# Substitutions in a minibinder against a HoxQ domain protein

The target is a hydrogenase maturation factor HoxQ domain-containing protein from Thioalkalivibrio.

Target sequence: MSLKDIPVKFEGSPNEAEPGGMALALLREIADHLSTVVGGGERQVVELGNLPLSEVDRELLRERLGRGEVEAKILASGLTEVYETAFPGVWWVKYFHDGDHYVAEQIEIGAVPMILETHAEDIRASAERFTQLFEQTARNQQ

Starting binder: EKYDILPLVIKRLLGKEKMEELKKFIEKNAGSPDFLDDFIDKLRKLAPDSDPQPFKTIATVLRNLAKQ

Predicted starting complex, target first:
């Protein structure tokens, strides 16, 4: 699915109580965010939990965005689920608490979702710890 | 406990060192009636101008946990 298949204007009487209207507004916002990231801007996040989304809005958004090739899970005391939509760089991120109940739901626009990146300081700490592991292991071989 | 997922989210987004600092704040203050406001203020002060989104996401998780 390409962005050209999504209506680029949202016109007409705003007094429509049409289900799906918020999903269309979100698709426009995602398109604007993609333009920002293409232009060299920083990652963008759309917070879905703060919006009055009907089930029709959610289903339309899910149907139009689709699913791409990448899915990841962070398995801890809660489960975070991440998948790339059919639009590269557009990610659906769900932060869960206690399995069934999520505590945040976001569309993130960027190359890699924040929750999947190892923080640079933690990588540095790994390098230090790995040197210690190697030195201990080499010493034990003697 | 109600805020158990916060340290995990903080570690992923801000790194282990910041997670340990904020985990101590959570452990000390989670029972306070001012906890939510105080933690959000702490996050706001830590957020850099150039990349605030990790702190905004943590604040969102915090607010939603507080509603439960």
């Amino acid at each position: 699915m390409s962005l050209k298949d999504i209506p680029v204007k949202f016109e007409g009487s705003p007094n429509e109580a049409e289900p799906g209207g918020m999903a269309l507004a979100l698709l426009r916002e995602i398109a604007d965010h993609l333009s920002t990231v293409v232009g060299g801007g920083e990652r963008q996040v759309v917070e879905l939990g703060n919006l009055p989304l009907s089930e029709v809005d959610r289903e339309l958004l899910r149907e139009r965005l689709g699913r791409g090739e990448v899915e990841a899970k962070i398995l801890a005391s809660g489960l975070t689920e991440v998948y790339e939509t059919a639009f590269p760089g557009v990610w659906w991120v769900k932060y869960f608490h206690d399995g069934d109940h999520y505590v945040a739901e976001q569309i993130e626009i960027g190359a890699v979702p924040m929750i999947l990146e190892t923080h640079a300081e933690d990588i540095r700490a790994s390098a230090e710890r790995f040197t210690q592991l190697f030195e201990q292991t080499a010493r034990n071989q003697q | 406990e109600k805020y158990d997922i916060l340290p995990l989210v903080i570690k992923r987004l801000l790194g282990k060192e910041k997670m340990e600092e904020l985990k101590k704040f959570i452990e000390k203050n989670a029972g306070s009636p001012d906890f939510l406001d105080d933690f959000i203020d702490k996050l706001r002060k830590l957020a850099p101008d150039s990349d605030p989104q990790p702190f905004k996401t943590i604040a969102t998780v915090l607010r939603n946990l507080a509603k439960q």

All structures and effects on binding described here were predicted by computation, and none was measured.

## Methionine in place of Leu13, serine in place of Leu14, arginine in place of Asp51 and Thr60

In the starting binder, Leu13 rested on the target's Met114 and Ile115, and the Leu14 backbone hydrogen-bonded to target His119. Binder Asp51 lay near the target's similarly charged Glu42, and binder Thr60 touched target Glu47.

In terms of predicted binding, this candidate was a large step backward and was dropped. It had no reliable docked arrangement, so no new contacts could be read and no single substitution blamed.

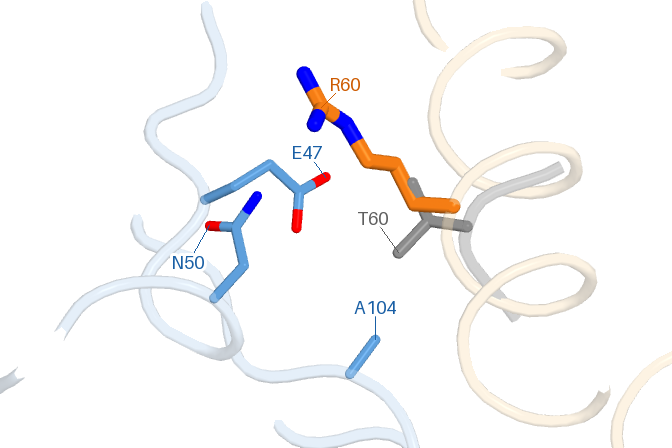
Arginine in place of Thr60 near target Glu47, Asn50 and Ala104, with the old side chain gray, the new one orange and target residues blue. The close-ups each come from a single predicted structure, whose polar contacts are dashed; some don't hold up in repeat predictions, and the text doesn't count them.

## Asparagine in place of Asp51

Binder Asp51, in a loop, held its negative charge close to target Glu42.

With this substitution, binding was likely to be comparable, and the starting design stayed. Asn51 only grazed target Met114. Binder Ile5 and Leu8 picked up target Tyr95 and Ile74, respectively, while binder Thr57 lost its packing on Tyr95. Removing the repulsion apparently brought little net benefit.

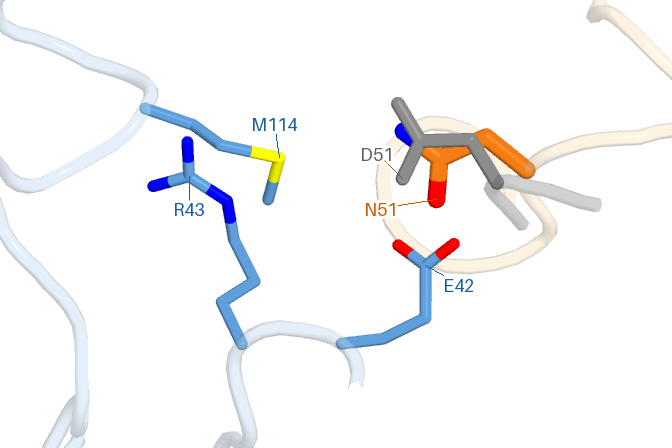
Asparagine in place of Asp51, with target Glu42, Arg43 and Met114.

## Isoleucine in place of Val61

Val61, in the binder's fourth helix, packed against Val103 on a target strand.

Under this substitution, predicted binding was better, and the candidate became the best design so far. Ile61 kept target Val103 and also reached Tyr95 and Ala104. Its extra carbon probably filled this hydrophobic patch more completely. Binder Ile5 and Leu8 gained the same contacts as in the previous candidate, where they had brought no net gain, which points to Ile61's own packing.

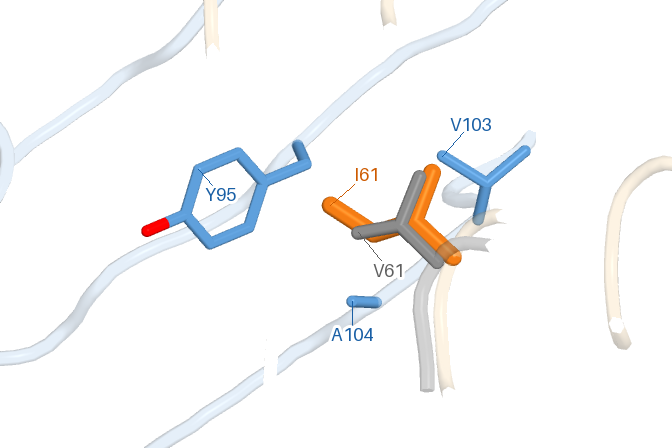
Isoleucine in place of Val61, with target Tyr95, Val103 and Ala104.

## Phenylalanine in place of Leu13, glutamine in place of Lys16, asparagine in place of Gln53, lysine in place of Pro54

Binder Leu13, Gln53 and Pro54 all touched target Met114, with Leu13 also on Ile115 and Gln53 on Val45. The backbone of binder Lys16 hydrogen-bonded to target Asp122.

The model suggested that this variant bound more strongly, and all four substitutions were carried forward. The earlier contacts survived, and Asn53 added a hydrogen bond to the backbone of target Arg43. Binder Arg12 gained a bond to the backbone of target Glu117, and binder Asp51 formed a salt bridge with Arg43. The larger Phe13 and the added polar contacts may have helped, but their effects could not be separated.

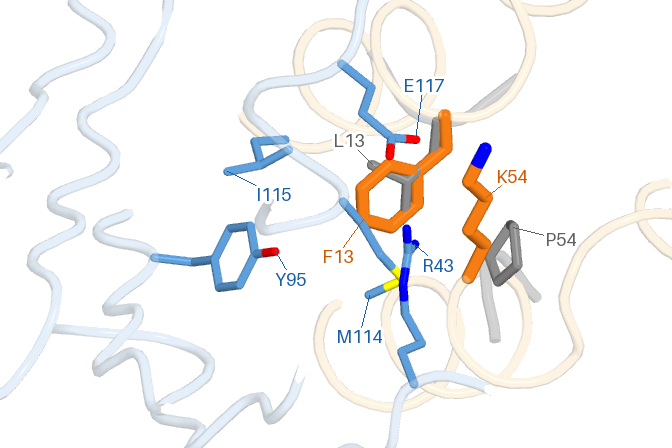
Phenylalanine in place of Leu13 and lysine in place of Pro54, with target Arg43, Tyr95, Met114, Ile115 and Glu117.

## Tryptophan in place of Ile5, glutamate in place of Lys54, glutamine in place of Ile61

Binder Ile5 lay against target Tyr95, Phe96 and Val103, and Ile61 against target Tyr95, Val103 and Ala104. Binder Lys54 touched target Met114.

The predicted consequence for complex formation was a large loss, so the candidate was discarded. Glu54 formed a salt bridge with target Arg43, but Trp5 lost target Phe96 and Gln61 traded its packing for a hydrogen bond to target Gln106. The binder shifted, and its Arg12 let go of the target backbone at Leu116 and Glu117. A bulky ring and a polar amide plausibly suited the hydrophobic patch poorly.

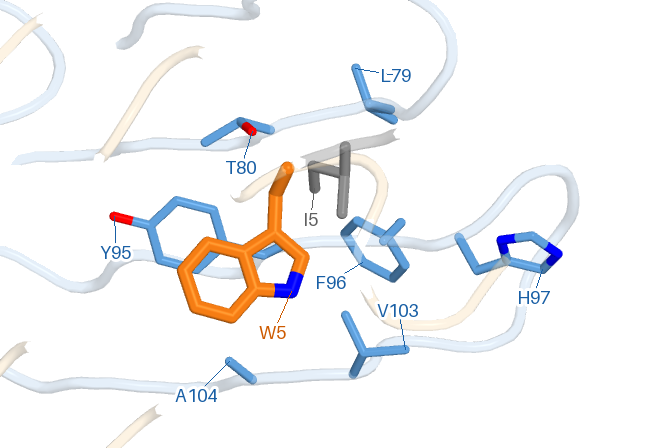
Tryptophan in place of Ile5, with nearby target residues including Tyr95, Phe96 and Val103.

## Phenylalanine in place of Leu8, glutamate in place of Asp51, leucine in place of Phe55

Leu8, in the binder's first helix, touched target Ile74 and Ala76. Binder Asp51 paired with target Arg43 beside Glu42, while binder Phe55 had no lasting target contact.

In terms of modelled binding, this was an improvement, and it became the best design so far. Phe8 extended its packing to target Ile115, although binder Ile5 lost target Phe96. Glu51 kept the salt bridge but now lay near target Glu117 as well as Glu42, and Leu55 made no steady contact. The ring's wider hydrophobic reach was one possible cause, though it was never tested alone.

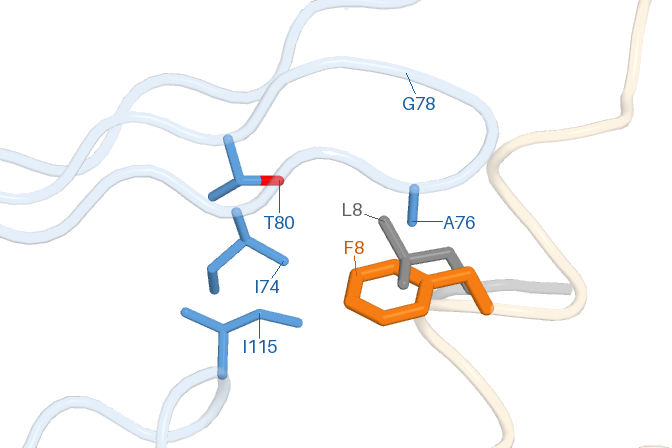
Phenylalanine in place of Leu8, with target Ile74, Ala76, Gly78, Thr80 and Ile115.

## Glycine in place of Glu1

The binder's Glu1 hydrogen-bonded through its backbone to target His97.

With glycine there, binding was expected to be comparable, and Glu1 was retained. Gly1 hardly reached His97, suggesting that this bond at a probably mobile chain end contributed little.

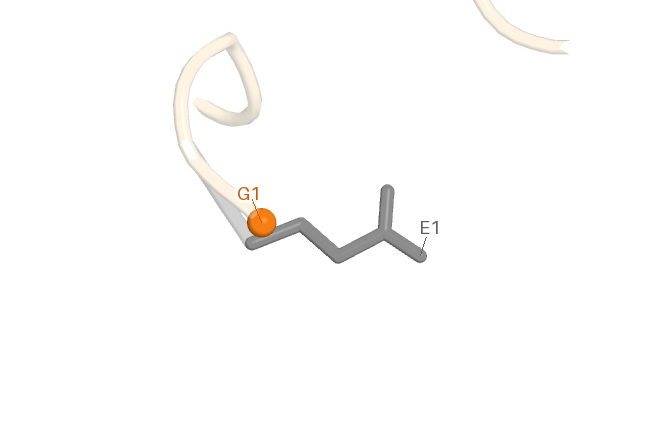
Glycine in place of Glu1, with no target residue close enough to be drawn.

## Valine in place of Ile5, arginine in place of Asn53, Lys54 and Asn64

Binder Ile5 packed on target Tyr95 and Val103. Binder Asn53 and Asn64 hydrogen-bonded to the target backbone at Arg43 and Val103, respectively, and binder Lys54 touched target Met114 near the positive Arg43.

Under these substitutions, predicted binding was worse, and they were set aside. Arg53 and Arg54 gained salt bridges with target Glu42 and Glu117, respectively. However, Val5 touched only target His97, and Arg64 lost the backbone bond. Exposed salt bridges compete with water and may not have repaid the losses around Val103.

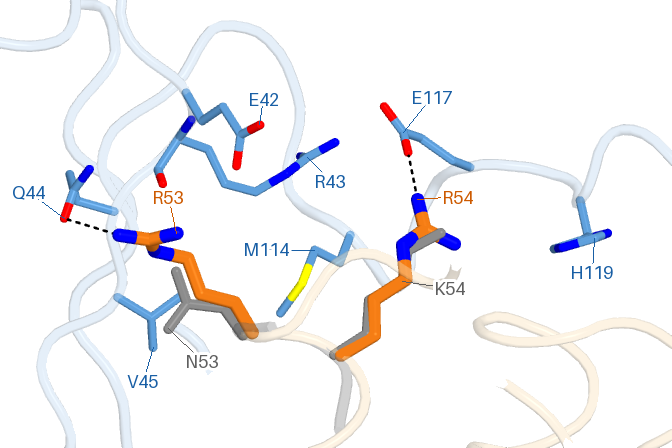
Arginine in place of Asn53 and Lys54, with target residues including Glu42, Arg43, Gln44, Met114 and Glu117.

## Glutamine in place of Glu1, leucine in place of Arg12, arginine in place of Leu14

Binder Arg12 packed on target Ile115 and hydrogen-bonded to the backbone of Ile115, Leu116 and Glu117. The backbone of binder Glu1 bonded to target His97, and binder Leu14 just brushed target His119.

This variant was predicted to bind far less strongly and was not kept. The model could not place it with confidence. Leucine's side chain cannot donate hydrogen bonds, making the loss of Arg12 a likely cause, although Arg14 may also have contributed.

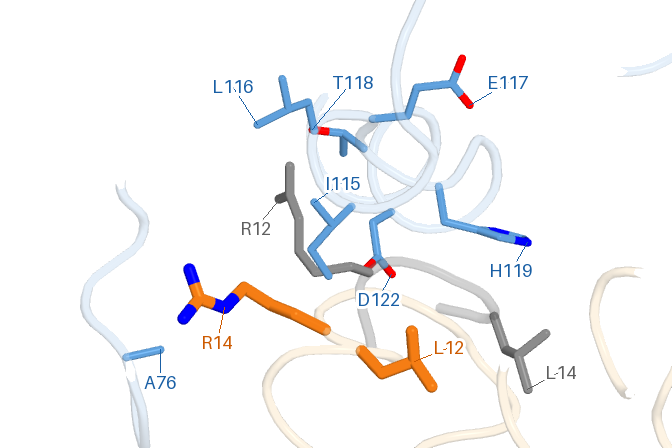
Leucine in place of Arg12 and arginine in place of Leu14, laid onto the earlier pose near target Ile115, Leu116, Glu117, His119 and Asp122.

## Leucine in place of Arg12, isoleucine in place of Asn53, histidine in place of Thr57

Binder Arg12 gripped the target backbone from Ile115 to Glu117, and binder Asn53 bonded to that of Arg43 while touching Val45 and Met114. Binder Thr57 rested on target Tyr95 and hydrogen-bonded to Gln106.

The computed consequence was a large loss, and the candidate was dropped. Again no trustworthy complex emerged. The shared substitution strengthened the suspicion about Arg12, but histidine might also have crowded the space that threonine occupied.

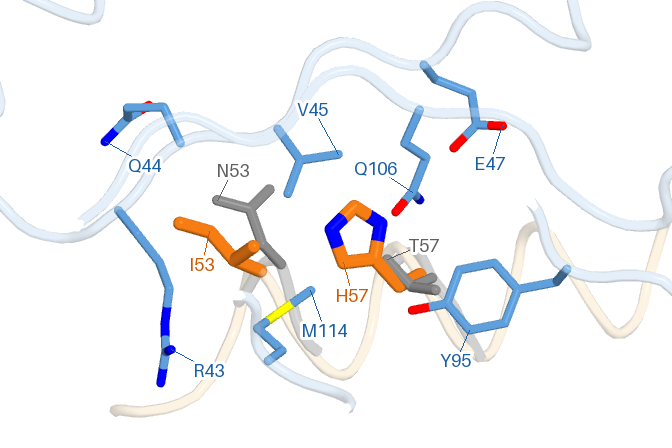
Isoleucine in place of Asn53 and histidine in place of Thr57, laid onto the earlier pose near target Arg43, Val45, Tyr95, Gln106 and Met114.

## Alanine in place of Ser50

Ser50 sat in a binder loop without lasting target contact.

In terms of predicted binding, this was neither a gain nor a loss, and serine stayed. Ala50 likewise made no steady contact. Binder Gln68 regained its hydrogen bond and packing with target His101, apparently to little effect.

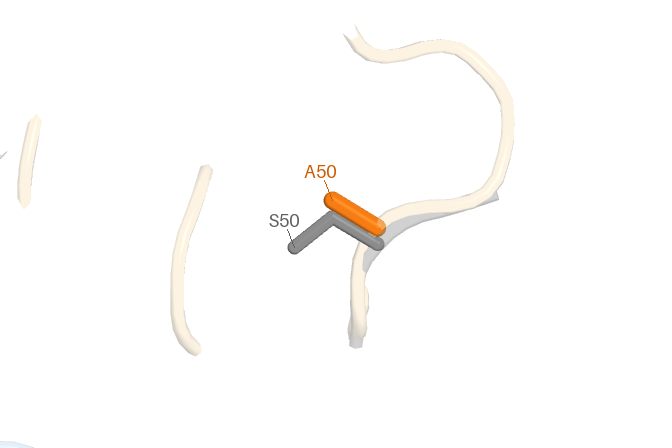
Alanine in place of Ser50, with no target residue near enough to show.

## Alanine in place of Leu14, aspartate in place of Glu17, methionine in place of Glu51

Binder Leu14 grazed target His119, and binder Glu17 lay near the similarly charged target Glu121. Binder Glu51 formed the salt bridge with target Arg43.

With these substitutions, binding was expected to be far poorer, so none was kept. Ala14 still grazed His119, Asp17 had no steady contact, and Met51 lost the salt bridge. Binder Lys11 also lost its pairing with target Asp122. These losses hardly explained so large a drop, since the uncharged Asn51 had been tolerated in the starting design. Leu14 may have supported the binder's own fold.

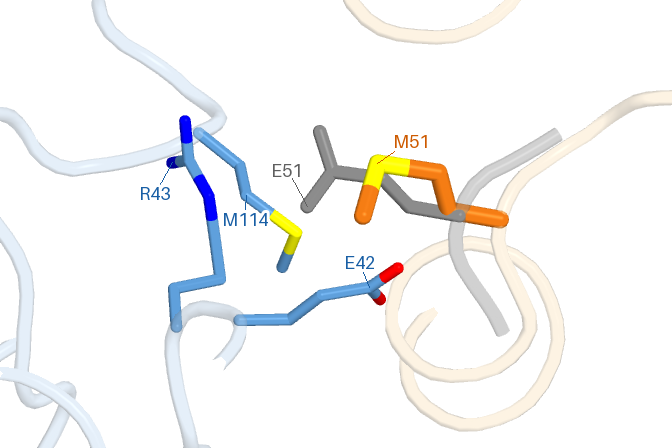
Methionine in place of Glu51, with target Glu42, Arg43 and Met114.

## Threonine in place of Pro7, lysine in place of Glu17, aspartate in place of Ser32, valine in place of Asn53

Binder Pro7 and Ser32 had no persistent target contacts, and Glu17 lay near target Glu121. Binder Asn53 touched target Val45 and Met114 and bonded to the Arg43 backbone.

Under these substitutions, modelled binding was essentially unaffected, and the best design so far stood. Val53 kept the packing without the hydrogen bond, suggesting that the bond was dispensable. Lys17 found no steady partner despite its reversed charge, nor did Thr7 or Asp32.

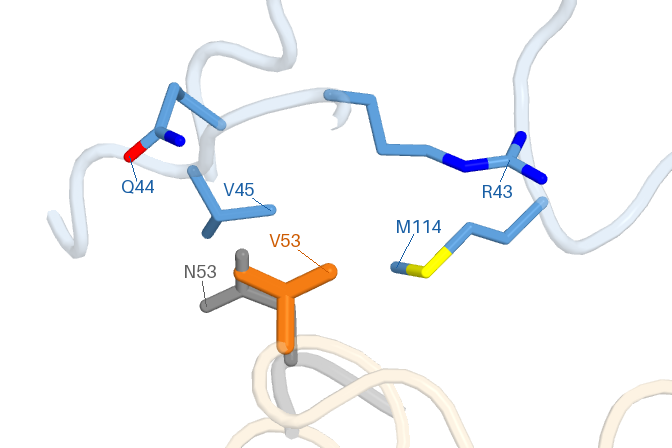
Valine in place of Asn53, with target Arg43, Gln44, Val45 and Met114.

## Tyrosine in place of Gly15

Gly15, in the loop after the binder's first helix, lightly touched target His119 and Asp122.

This variant was predicted to bind much less strongly and was discarded. It had no dependable pose, and here a single substitution was responsible. Glycine may have allowed a backbone turn that other residues adopt poorly, or left room that a tyrosine ring would overfill.

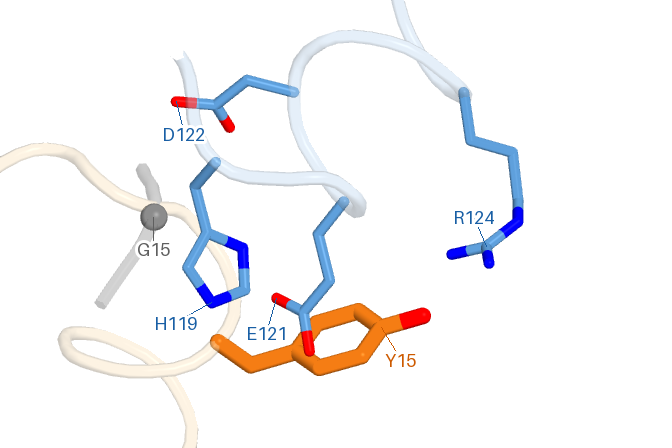
Tyrosine in place of Gly15, laid onto the earlier pose near target His119, Glu121, Asp122 and Arg124.

## Valine in place of Pro7

Pro7, in the binder's first helix, had no regular contact with the target.

The predicted consequence for complex formation was negligible, and proline remained. Val7 made no steady contact either, consistent with a position outside the interface.

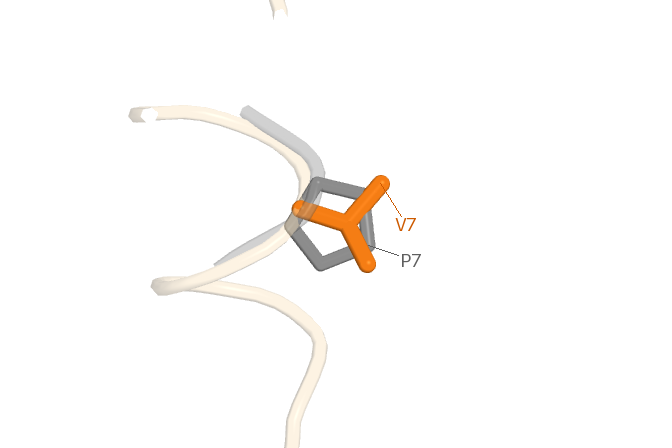
Valine in place of Pro7, with no target residue within drawing range.

## Histidine in place of Phe8, arginine in place of Lys11 and Lys24, alanine in place of Glu17

Binder Phe8 packed on target Ile74, Ala76 and Ile115, and binder Lys11 paired with target Asp122. Binder Glu17 lay near target Glu121, while Lys24 had no lasting target contact.

In terms of computed binding, this was neither a gain nor a loss, and it was not adopted. Arg11 preserved the salt bridge, Ala17 grazed Glu121, and Arg24 made no steady contact. His8 kept Ile74 and Ala76 but lost Ile115. Either that contact mattered little or the other substitutions offset its loss.

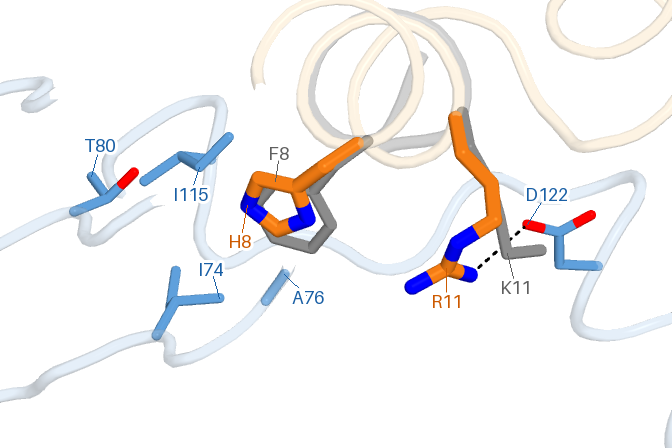
Histidine in place of Phe8 and arginine in place of Lys11, with target Ile74, Ala76, Thr80, Ile115 and Asp122.

## The final design and what the predictions favored

The best design overall carried Phe8, Phe13, Gln16, Glu51, Asn53, Lys54, Leu55 and Ile61. It had a confidently modelled interface and was predicted to bind far better than the starting binder.

Final sequence: EKYDILPFVIKRFLGQEKMEELKKFIEKNAGSPDFLDDFIDKLRKLAPDSEPNKLKTIATILRNLAKQ

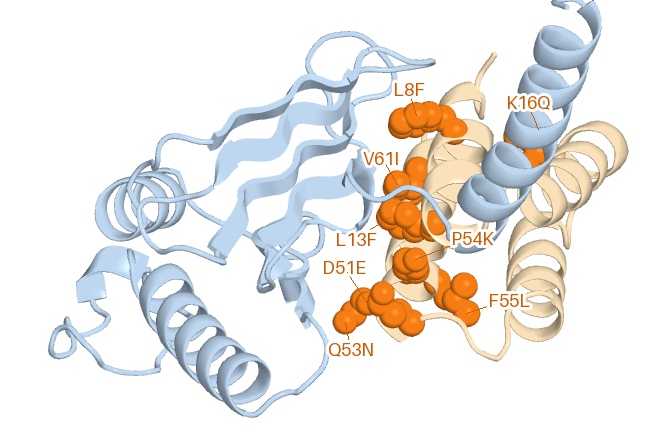
The whole final complex, with the target pale blue, the binder pale orange and side chains that differ from the start as orange spheres.

The predictions favored hydrophobic cover of two target patches. Around target Tyr95, Val103 and Ala104, isoleucine suited binder positions 5 and 61, with Ile61 the only gain traced to a single substitution. Around target Met114 and Ile115, the favored design used Phe13, with a ring at binder position 8 reaching Ile74 and Ala76.

They also favored keeping binder Arg12 against the target backbone from Ile115 to Glu117, a positive residue at position 11 facing target Asp122, and the hydrogen bonds of Thr57 and Asn64 to target Gln106 and Val103. This evidence came from grouped substitutions and was less certain. Binder positions 1, 7, 17, 50 and 53 appeared tolerant.

The predictions argued against bulk at binder Gly15 and, more tentatively, against replacing Leu14, putting a polar residue at position 61, or trading packing and backbone hydrogen bonds for exposed salt bridges.